# Mutating a minibinder against a glycosyltransferase-like domain

A lysine stands out at this site, a positive charge on a helix rich in leucines, beside a β-strand. It belongs to the target, a Flavobacteriaceae protein containing a glycosyltransferase subfamily 4-like N-terminal domain.

Target sequence: MKKLLYITNGINGSGGLERVLSIKASLLATNFNYQVHILVLNNAHKEPFYEFSDKIKFHSINVNGNPIFYFLQYKKGIKNILKKIQPNIISVCDDGLKGMLFPMLE

Starting 68-residue binder: MAKIKFFKVPKFKGGIPFAEIDYSKGSDIKEAVFIDSSVSKEDLEKAFGLTPEEAEELIEAFRKIRNQ

In silico complex, binder last:
């Protein structure tokens, strides 16, 4: 079973990104043989506007508004999540791409 | 239908190649995609809604970048 990790800032919003992700991730987790993970920031999965399948595994990194601590916390959190999950497929769905580059800088 | 751009981060030791999928229809949704060697063309078709041709393009691009 392949592991798919979505990296996003959050899923509580009502935007197009959240809508598409709710449908796509839920379909992959229920109708296809994927273990689906979604990573958010600051527990931004607790009040989703759209419906997400119970089969999706959620993860959260706690980050601070201070830019210096934000980068360190995000870098550490991403590194830890990748080690824990060891995903086969990673999709970065928003400005999280910048955060993915920070772990690579080390 | 989707526009696929390929990147490698040449400055970083152990850098991981990635692709950006720009779904072309009026949507602002873009995904930066990273895959390991276990991922098949069929996996990409399912996970990203790609045509067989788009999935082939994506797989070949990752293979080519990894050989650099």
């Amino acid at each position: 079973m392949k592991k798919l990790l979505y990296i996003t800032n959050g899923i509580n919003g009502s935007g197009g990104l959240e809508r598409v992700l709710s449908i796509k991730a839920s379909l992959l987790a229920t109708n296809f043989n994927y273990q689906v993970h979604i990573l958010v920031l600051n527990n931004a999965h607790k009040e989703p506007f759209y419906e997400f399948s119970d089969k999706i595994k959620f993860h959260s990194i706690n980050v601070n508004g201070n830019p210096i601590f934000y980068f360190l916390q995000y870098k550490k959190g991403i590194k830890n999540i990748l080690k824990k999950i060891q995903p086969n497929i990673i999709s970065v769905c928003d400005d999280g791409l910048k955060g993915m580059l920070f772990p690579m800088l080390e | 239908m989707a526009k696929i751009k390929f990147f490698k981060v040449p400055k970083f030791k152990g850098g991981i190649p990635f692709a950006e999928i720009d779904y072309s229809k009026g949507s602002d949704i873009k995904e930066a995609v990273f895959i390991d060697s276990s991922v098949s063309k069929e996996d990409l078709e399912k996970a990203f809604g790609l045509t067989p041709e788009e999935a082939e393009e994506l797989i070949e691009a990752f293979r080519k970048i990894r050989n650099q």

Every structure and effect on binding here comes from a computer model, not a measurement. Each mutant is built on and compared with the parent sequence, the best design so far. Residues are the binder's unless marked as the target's.

## Lys13→Glu, Glu31→Asn, Phe34→Leu, Asp36→Gln

Q: Glu31 forms a salt bridge with target Lys24, Phe34 and Asp36 pair backbones with target Ile90 and Asn88, and Lys13 has no steady partner. Is this mutant predicted to bind worse?

A: Yes, far worse, so the parent stays. The mutant cannot be placed confidently. Three mutations fall along the pairing segment and may disturb it, but none can be singled out.

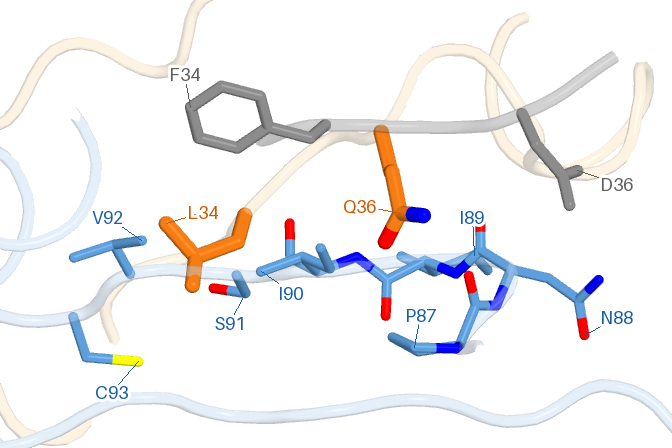
Phe34→Leu and Asp36→Gln overlaid on the parent pose by target Asn88 and Ile90, with old side chains gray, new ones orange and target residues blue. In every panel, a dashed line is a polar contact in that particular model; the discussion ignores those that don't recur across predictions.

## Phe12→Leu, Phe18→Gln, Ser38→Leu, Phe48→Tyr

Q: Ser38 hydrogen-bonds to target Asn88, helical Phe48 rests on target Ile89 and Ser91, and the other two lack steady contacts. Would this mutant be expected to bind less well?

A: Yes, much weaker binding is predicted. No reliable pose emerges. Tyrosine's hydroxyl may suit its spot poorly, or losing Phe18 may unsettle the fold.

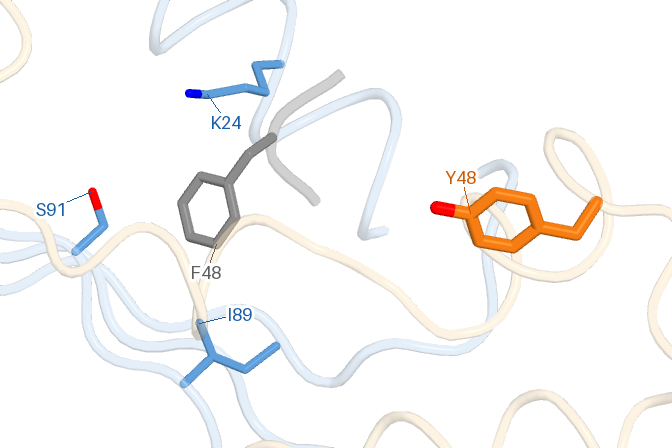
Phe48→Tyr overlaid on the parent pose near target Lys24, Ile89 and Ser91.

## Lys46→Ala, Phe48→Glu

Q: In the first helix, Lys46 lies against target Phe32 and Tyr34, and Phe48 against target Ile89. Would these mutations be expected to raise or lower binding?

A: Lower it sharply, most likely. The binder's placement becomes uncertain, plausibly because alanine offers less packing and glutamate brings charge to a greasy surface.

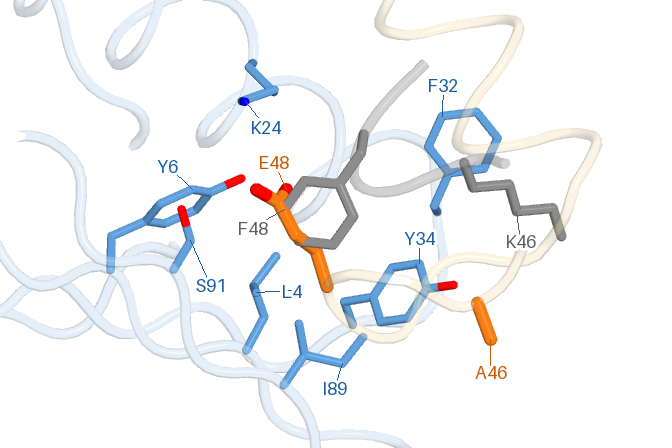
Lys46→Ala and Phe48→Glu overlaid on the parent pose near target Phe32, Tyr34 and Ile89.

## Ser38→Asp, Val39→Asn, Asp43→Trp

Q: Loop residues Ser38 and Val39 meet target Asn88, while Asp43 engages target Lys2 and Tyr34. Do these mutations make the modelled binder stickier?

A: No, it is predicted to be far less sticky, with no dependable pose. Tryptophan cannot keep the salt bridge to target Lys2, and polar asparagine may pack less well than valine.

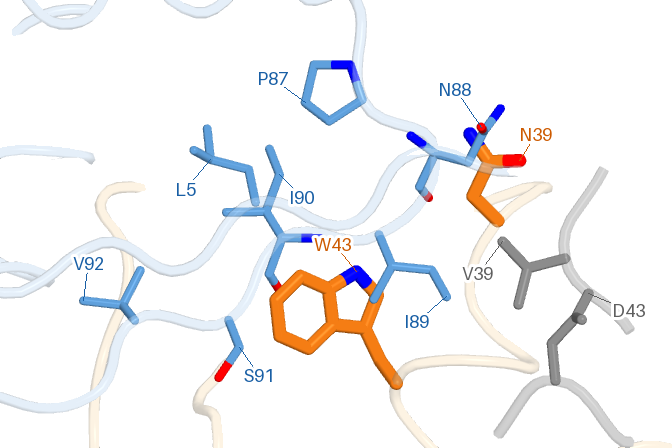
Asp43→Trp and Val39→Asn overlaid on the parent pose, with target Asn88 and Ile89.

## Phe18→Glu, Phe48→Tyr

Q: Phe18, in the second strand, has no steady partner, while Phe48 touches target Ile89 and Ser91. Is this mutant computed to be worse at binding?

A: Yes, far worse, and its contacts cannot be trusted. Both Tyr48 mutants also make position 18 polar, so either change could be responsible.

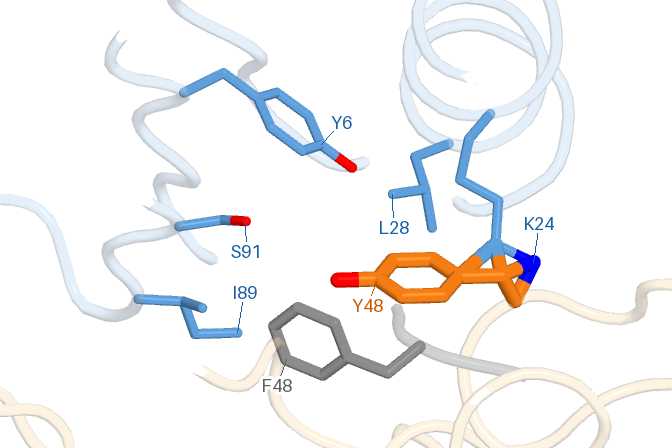
Phe48→Tyr with target Tyr6, Ile89 and Ser91.

## Ser38→Thr, Asp43→Glu

Q: Ser38 hydrogen-bonds to target Asn88, and Asp43 pairs with the charge of target Lys2. Is this mutant going to bind worse in the model?

A: No, about equally, and the parent stays. Both interactions survive, probably because the hydroxyl and the negative charge are preserved.

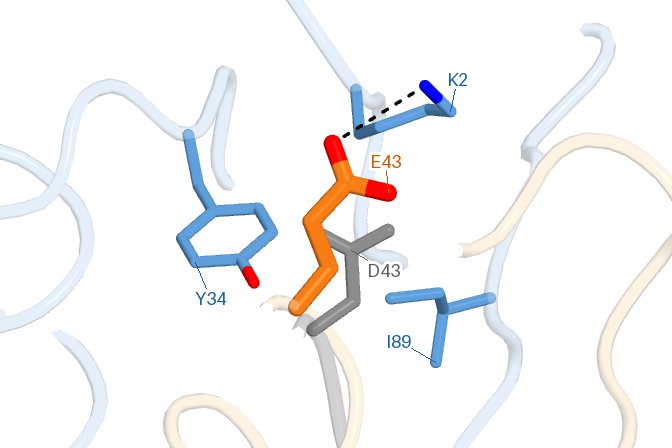
Asp43→Glu with target Lys2 and Tyr34.

## Pro10→Lys, Ala32→Asp, Ala47→Ile

Q: Pro10 lacks steady contacts, Ala32 pairs backbones with target Val92, and Ala47 only grazes target Leu28, Ile89 and their neighbors. Would poorer binding be expected?

A: No, better binding is expected, and this becomes the parent sequence. Ile47 nestles among target Leu4, Leu28, Tyr34 and Ile89, while Asp32 keeps its pairing and reaches target Lys98. Lys10 stays unengaged. Filling a hydrophobic hollow and matching a charge may both help.

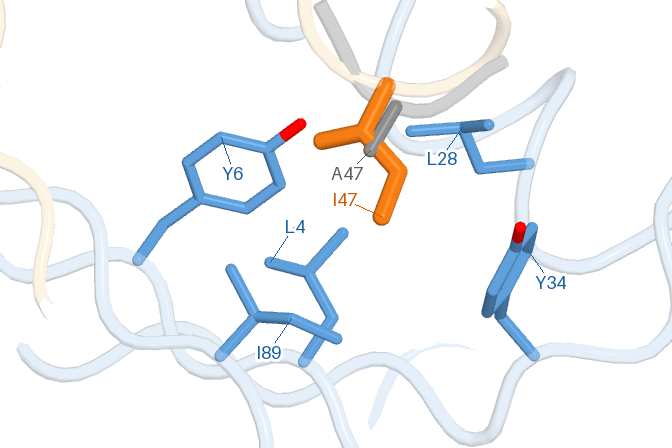
Ala47→Ile with target Leu4, Leu28, Tyr34 and Ile89.

## Phe12→Tyr, Ile16→Val, Ile35→Gln

Q: Phe12 now rests on target Pro103, Ile16 brushes target Phe102, and Ile35 covers target Ile89. Should predicted binding rise or fall?

A: Fall steeply, most likely. No convincing pose is found. Making two hydrophobic contacts more polar is a possible cause.

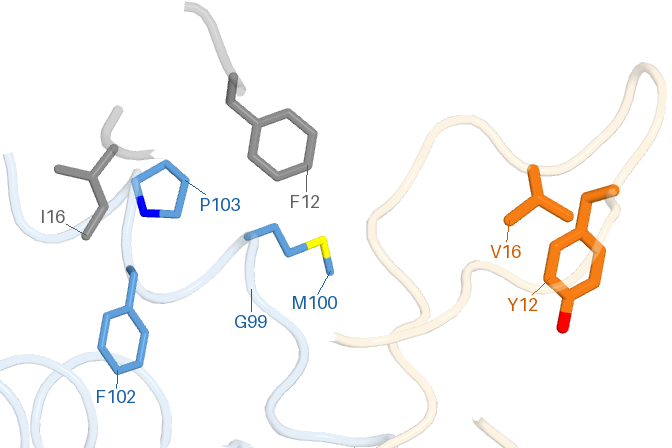
Ile16→Val and Phe12→Tyr overlaid on the parent pose near target Phe102 and Pro103.

## Phe18→Tyr, Ile35→Val

Q: Phe18 has no steady contact, and Ile35 leans on target Ile89. Does this pair make the modelled binder stickier?

A: No, it is predicted to be about equally sticky and is not kept. Tyr18 reaches target Phe102, and Val35 still meets target Ile89, suggesting that similar side chains are tolerated here.

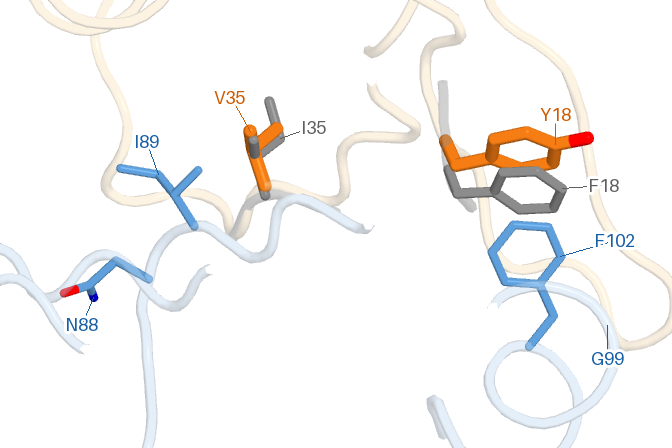
Ile35→Val and Phe18→Tyr with target Ile89 and Phe102.

## Ser38→Lys, Val39→Tyr

Q: Ser38 hydrogen-bonds to target Lys2 and Asn88, and Val39 sits against target Asn88 and Ile89. Is this mutant computed to be worse at binding than its parent?

A: Yes, it is predicted to be worse. Lys38 loses the bond to target Asn88, and Tyr39 makes only glancing contact. The ring may be too bulky for this loop.

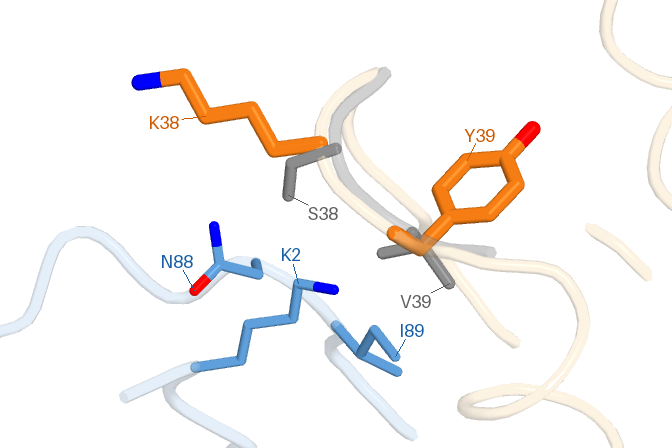
Val39→Tyr and Ser38→Lys with target Lys2, Asn88 and Ile89.

## Ser38→Asp, Phe48→Leu

Q: Ser38 bonds to target Lys2 and Asn88, and Phe48 touches target Ile89. Is this mutant expected to bind worse?

A: No, about equally, so the parent stays. Asp38 keeps only the backbone bond with target Lys2, and Leu48 has no steady partner. The two lost contacts therefore seem dispensable.

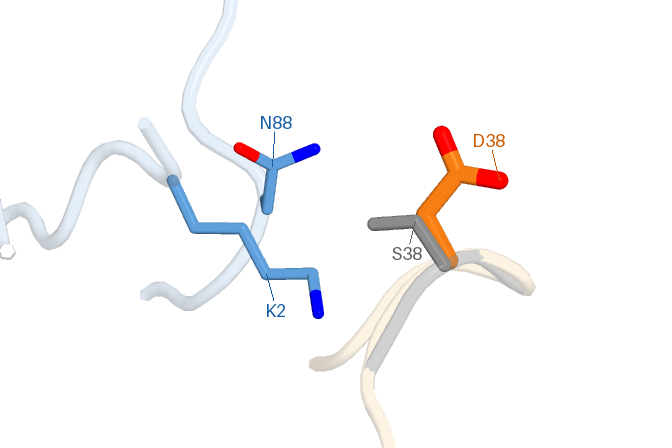
Ser38→Asp with target Lys2 and Asn88.

## Ile16→Arg, Glu45→Met

Q: Ile16 skims target Phe102, while helical Glu45 has no lasting contact. Would this mutant be expected to bind less well?

A: No, better binding is predicted, and both mutations carry forward. Arg16 just brushes target Pro103, Met45 stays unengaged, and Phe34 gains contact with target Pro103. These contacts do not clearly explain the gain.

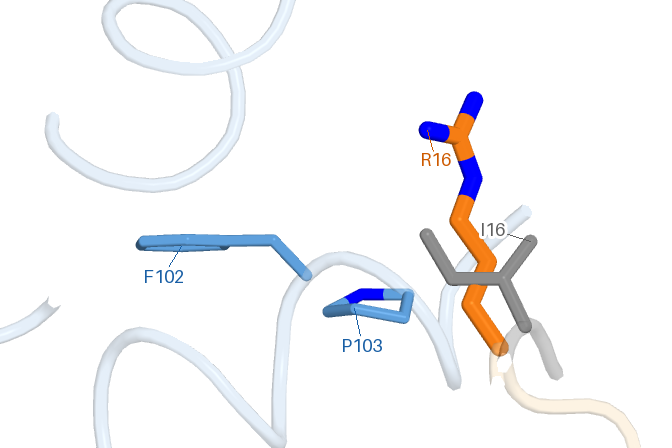
Ile16→Arg with target Phe102 and Pro103.

## Lys13→Arg, Glu31→Pro

Q: Lys13 has no steady partner, whereas Glu31, in the third strand, holds target Lys24 and Ser91. Would these mutations be expected to raise or lower binding?

A: Lower it, most likely. Arg13 reaches target Glu106, but Pro31 loses the salt bridge and hydrogen bond, and the binder shifts. Besides removing the charge, proline may distort the strand.

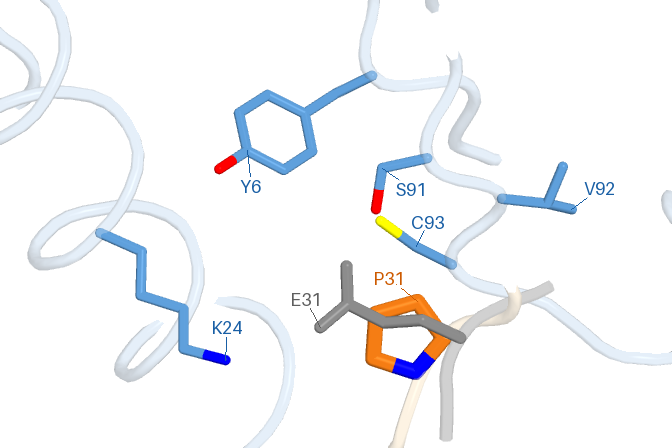
Glu31→Pro with target Lys24, Ser91 and Val92.

## Phe6→Ser, Ile29→Tyr, Lys46→Glu, Ile65→Val

Q: Ile29 touches target Leu17 and Val20, Lys46 lies on target Phe32 and Tyr34, and the other two lack steady contacts. Is this mutant predicted to be stickier?

A: Yes, stickier by prediction, and it becomes the parent sequence. Tyr29 extends its reach to target Leu21, Lys24 and Cys93. Glu46 hydrogen-bonds to target Tyr34, and Tyr23 to target Lys24. The broad ring plausibly helps, though its effect is not isolated.

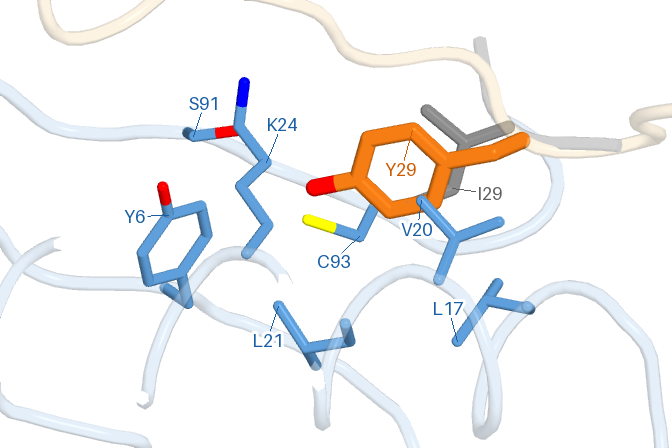
Ile29→Tyr with target Leu17, Val20, Leu21 and Lys24.

## Arg16→Ile, Tyr23→Ile, Tyr29→Ala, Val33→Ile

Q: Arg16 now meets target Glu106, Tyr23 bonds to target Lys24, Tyr29 covers that lysine's helix, and Val33 touches target Ser91. Is this mutant predicted to be worse at binding?

A: Yes, it is computed to be far worse. Ile33 keeps its contact, but Ile16 only grazes the target, and Ile23 and Ala29 disengage. Uncovering the target helix probably contributes.

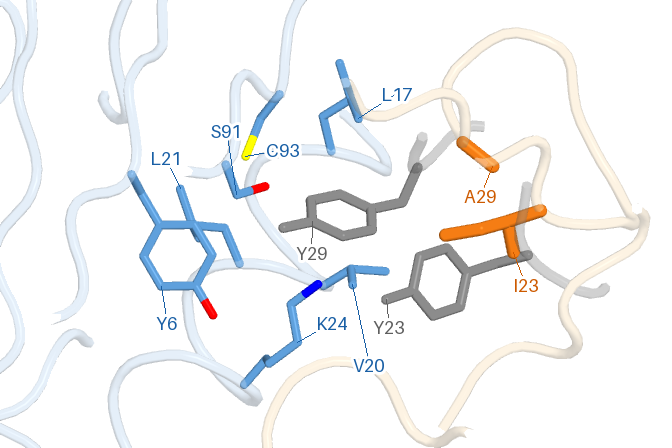
Tyr29→Ala and Tyr23→Ile with target Leu17, Val20 and Lys24.

## Glu31→Asp, Ser38→Ala, Glu42→Lys

Q: Glu31 holds target Lys24 and Ser91, Ser38 bonds to target Asn88, and Glu42 brushes target Tyr34. Is this mutant predicted to bind worse?

A: Yes, worse. Asp31 loses the salt bridge and hydrogen bond, Ala38 releases target Asn88, and Lys42 remains peripheral. Aspartate keeps the charge but seems too short to reach.

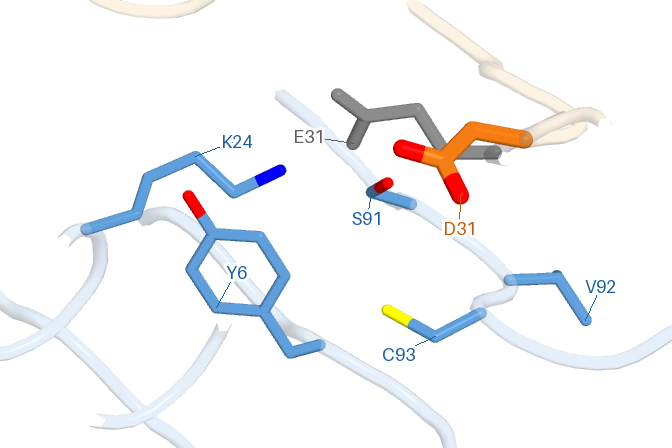
Glu31→Asp with target Lys24 and Ser91.

## Tyr23→Phe, Glu46→Arg

Q: Tyr23 hydrogen-bonds to target Lys24, and Glu46 engages target Phe32 and Tyr34. Would poorer binding be expected?

A: Yes, weaker binding is predicted. Arg46 retains both partners, but Phe23 lacks the hydroxyl for its bond, and Ile47 also loses a backbone bond with target Lys24. A looser hold on that lysine may be the cause.

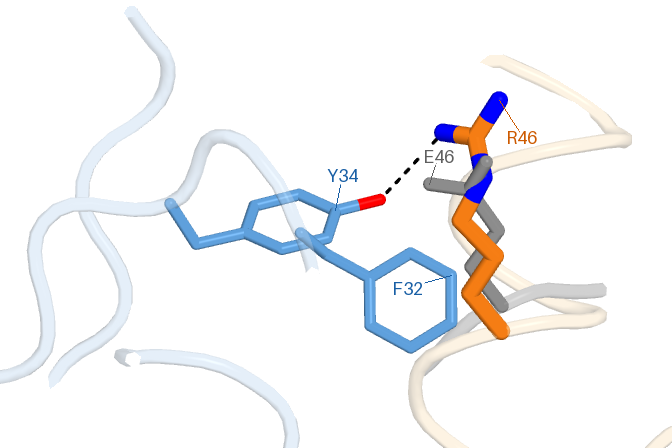
Glu46→Arg with target Phe32 and Tyr34.

## Phe12→Leu, Phe34→Val

Q: Phe12 rests on target Pro103, while Phe34 pairs with target Ile90 and touches target Phe102. Would these mutations be expected to raise or lower binding?

A: Raise it, most likely, and both are kept. Val34 preserves the pairing, Leu12 meets target Phe102, Leu105 and Glu106, and Lys13 and Gly14 gain backbone bonds with target Glu106. Smaller side chains may let this region settle closer, so Leu12's earlier poor showing probably reflects its different context.

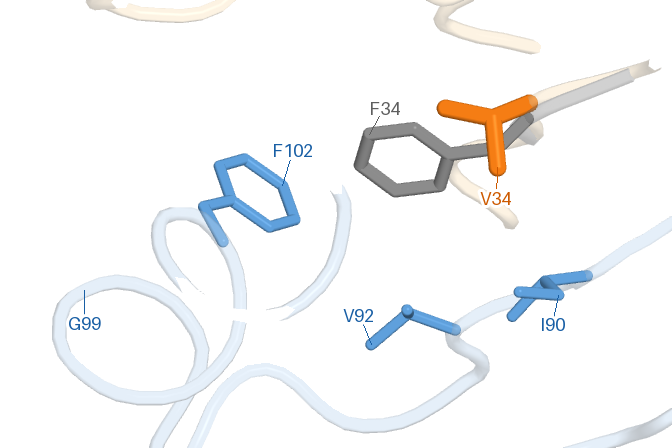
Phe34→Val with target Ile90, Val92 and Phe102.

## What this target wants

This last mutant is the best overall, predicted to bind far better than the starting design.

Final sequence: MAKIKSFKVKKLKGGRPFAEIDYSKGSDYKEDVVIDSSVSKEDLMEIFGLTPEEAEELIEAFRKVRNQ

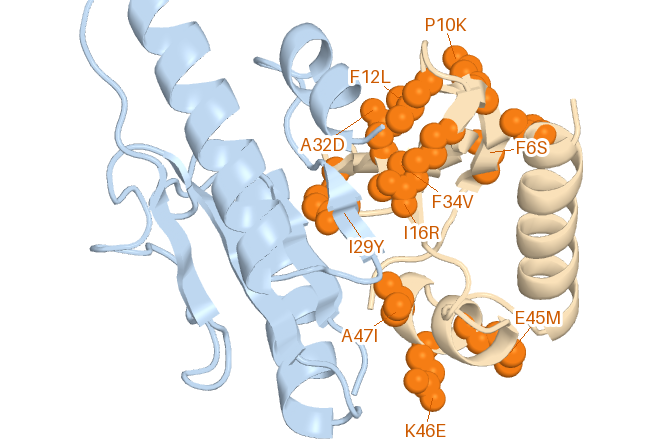
The final complex, with the target pale blue, the binder pale orange and side chains changed from the start as orange spheres.

The predictions favor a binder whose backbone at positions 32, 34 and 36 pairs with target Val92, Ile90 and Asn88. Around target Lys24, they favor a long acid at 31, a tyrosine hydroxyl at 23 and a broad ring at 29. Acids at 32 and 43 complement target Lys98 and Lys2. Branched hydrophobic residues at 35, 39 and 47 surround target Ile89, and compact ones suit 12 and 34 together.

Position 38 appears more forgiving. The predictions disfavor mutants that shorten or remove the acid at 31, strip those tyrosines, crowd 39 or 43, or make 35, 39 or 48 more polar, although each of these changes comes alongside others.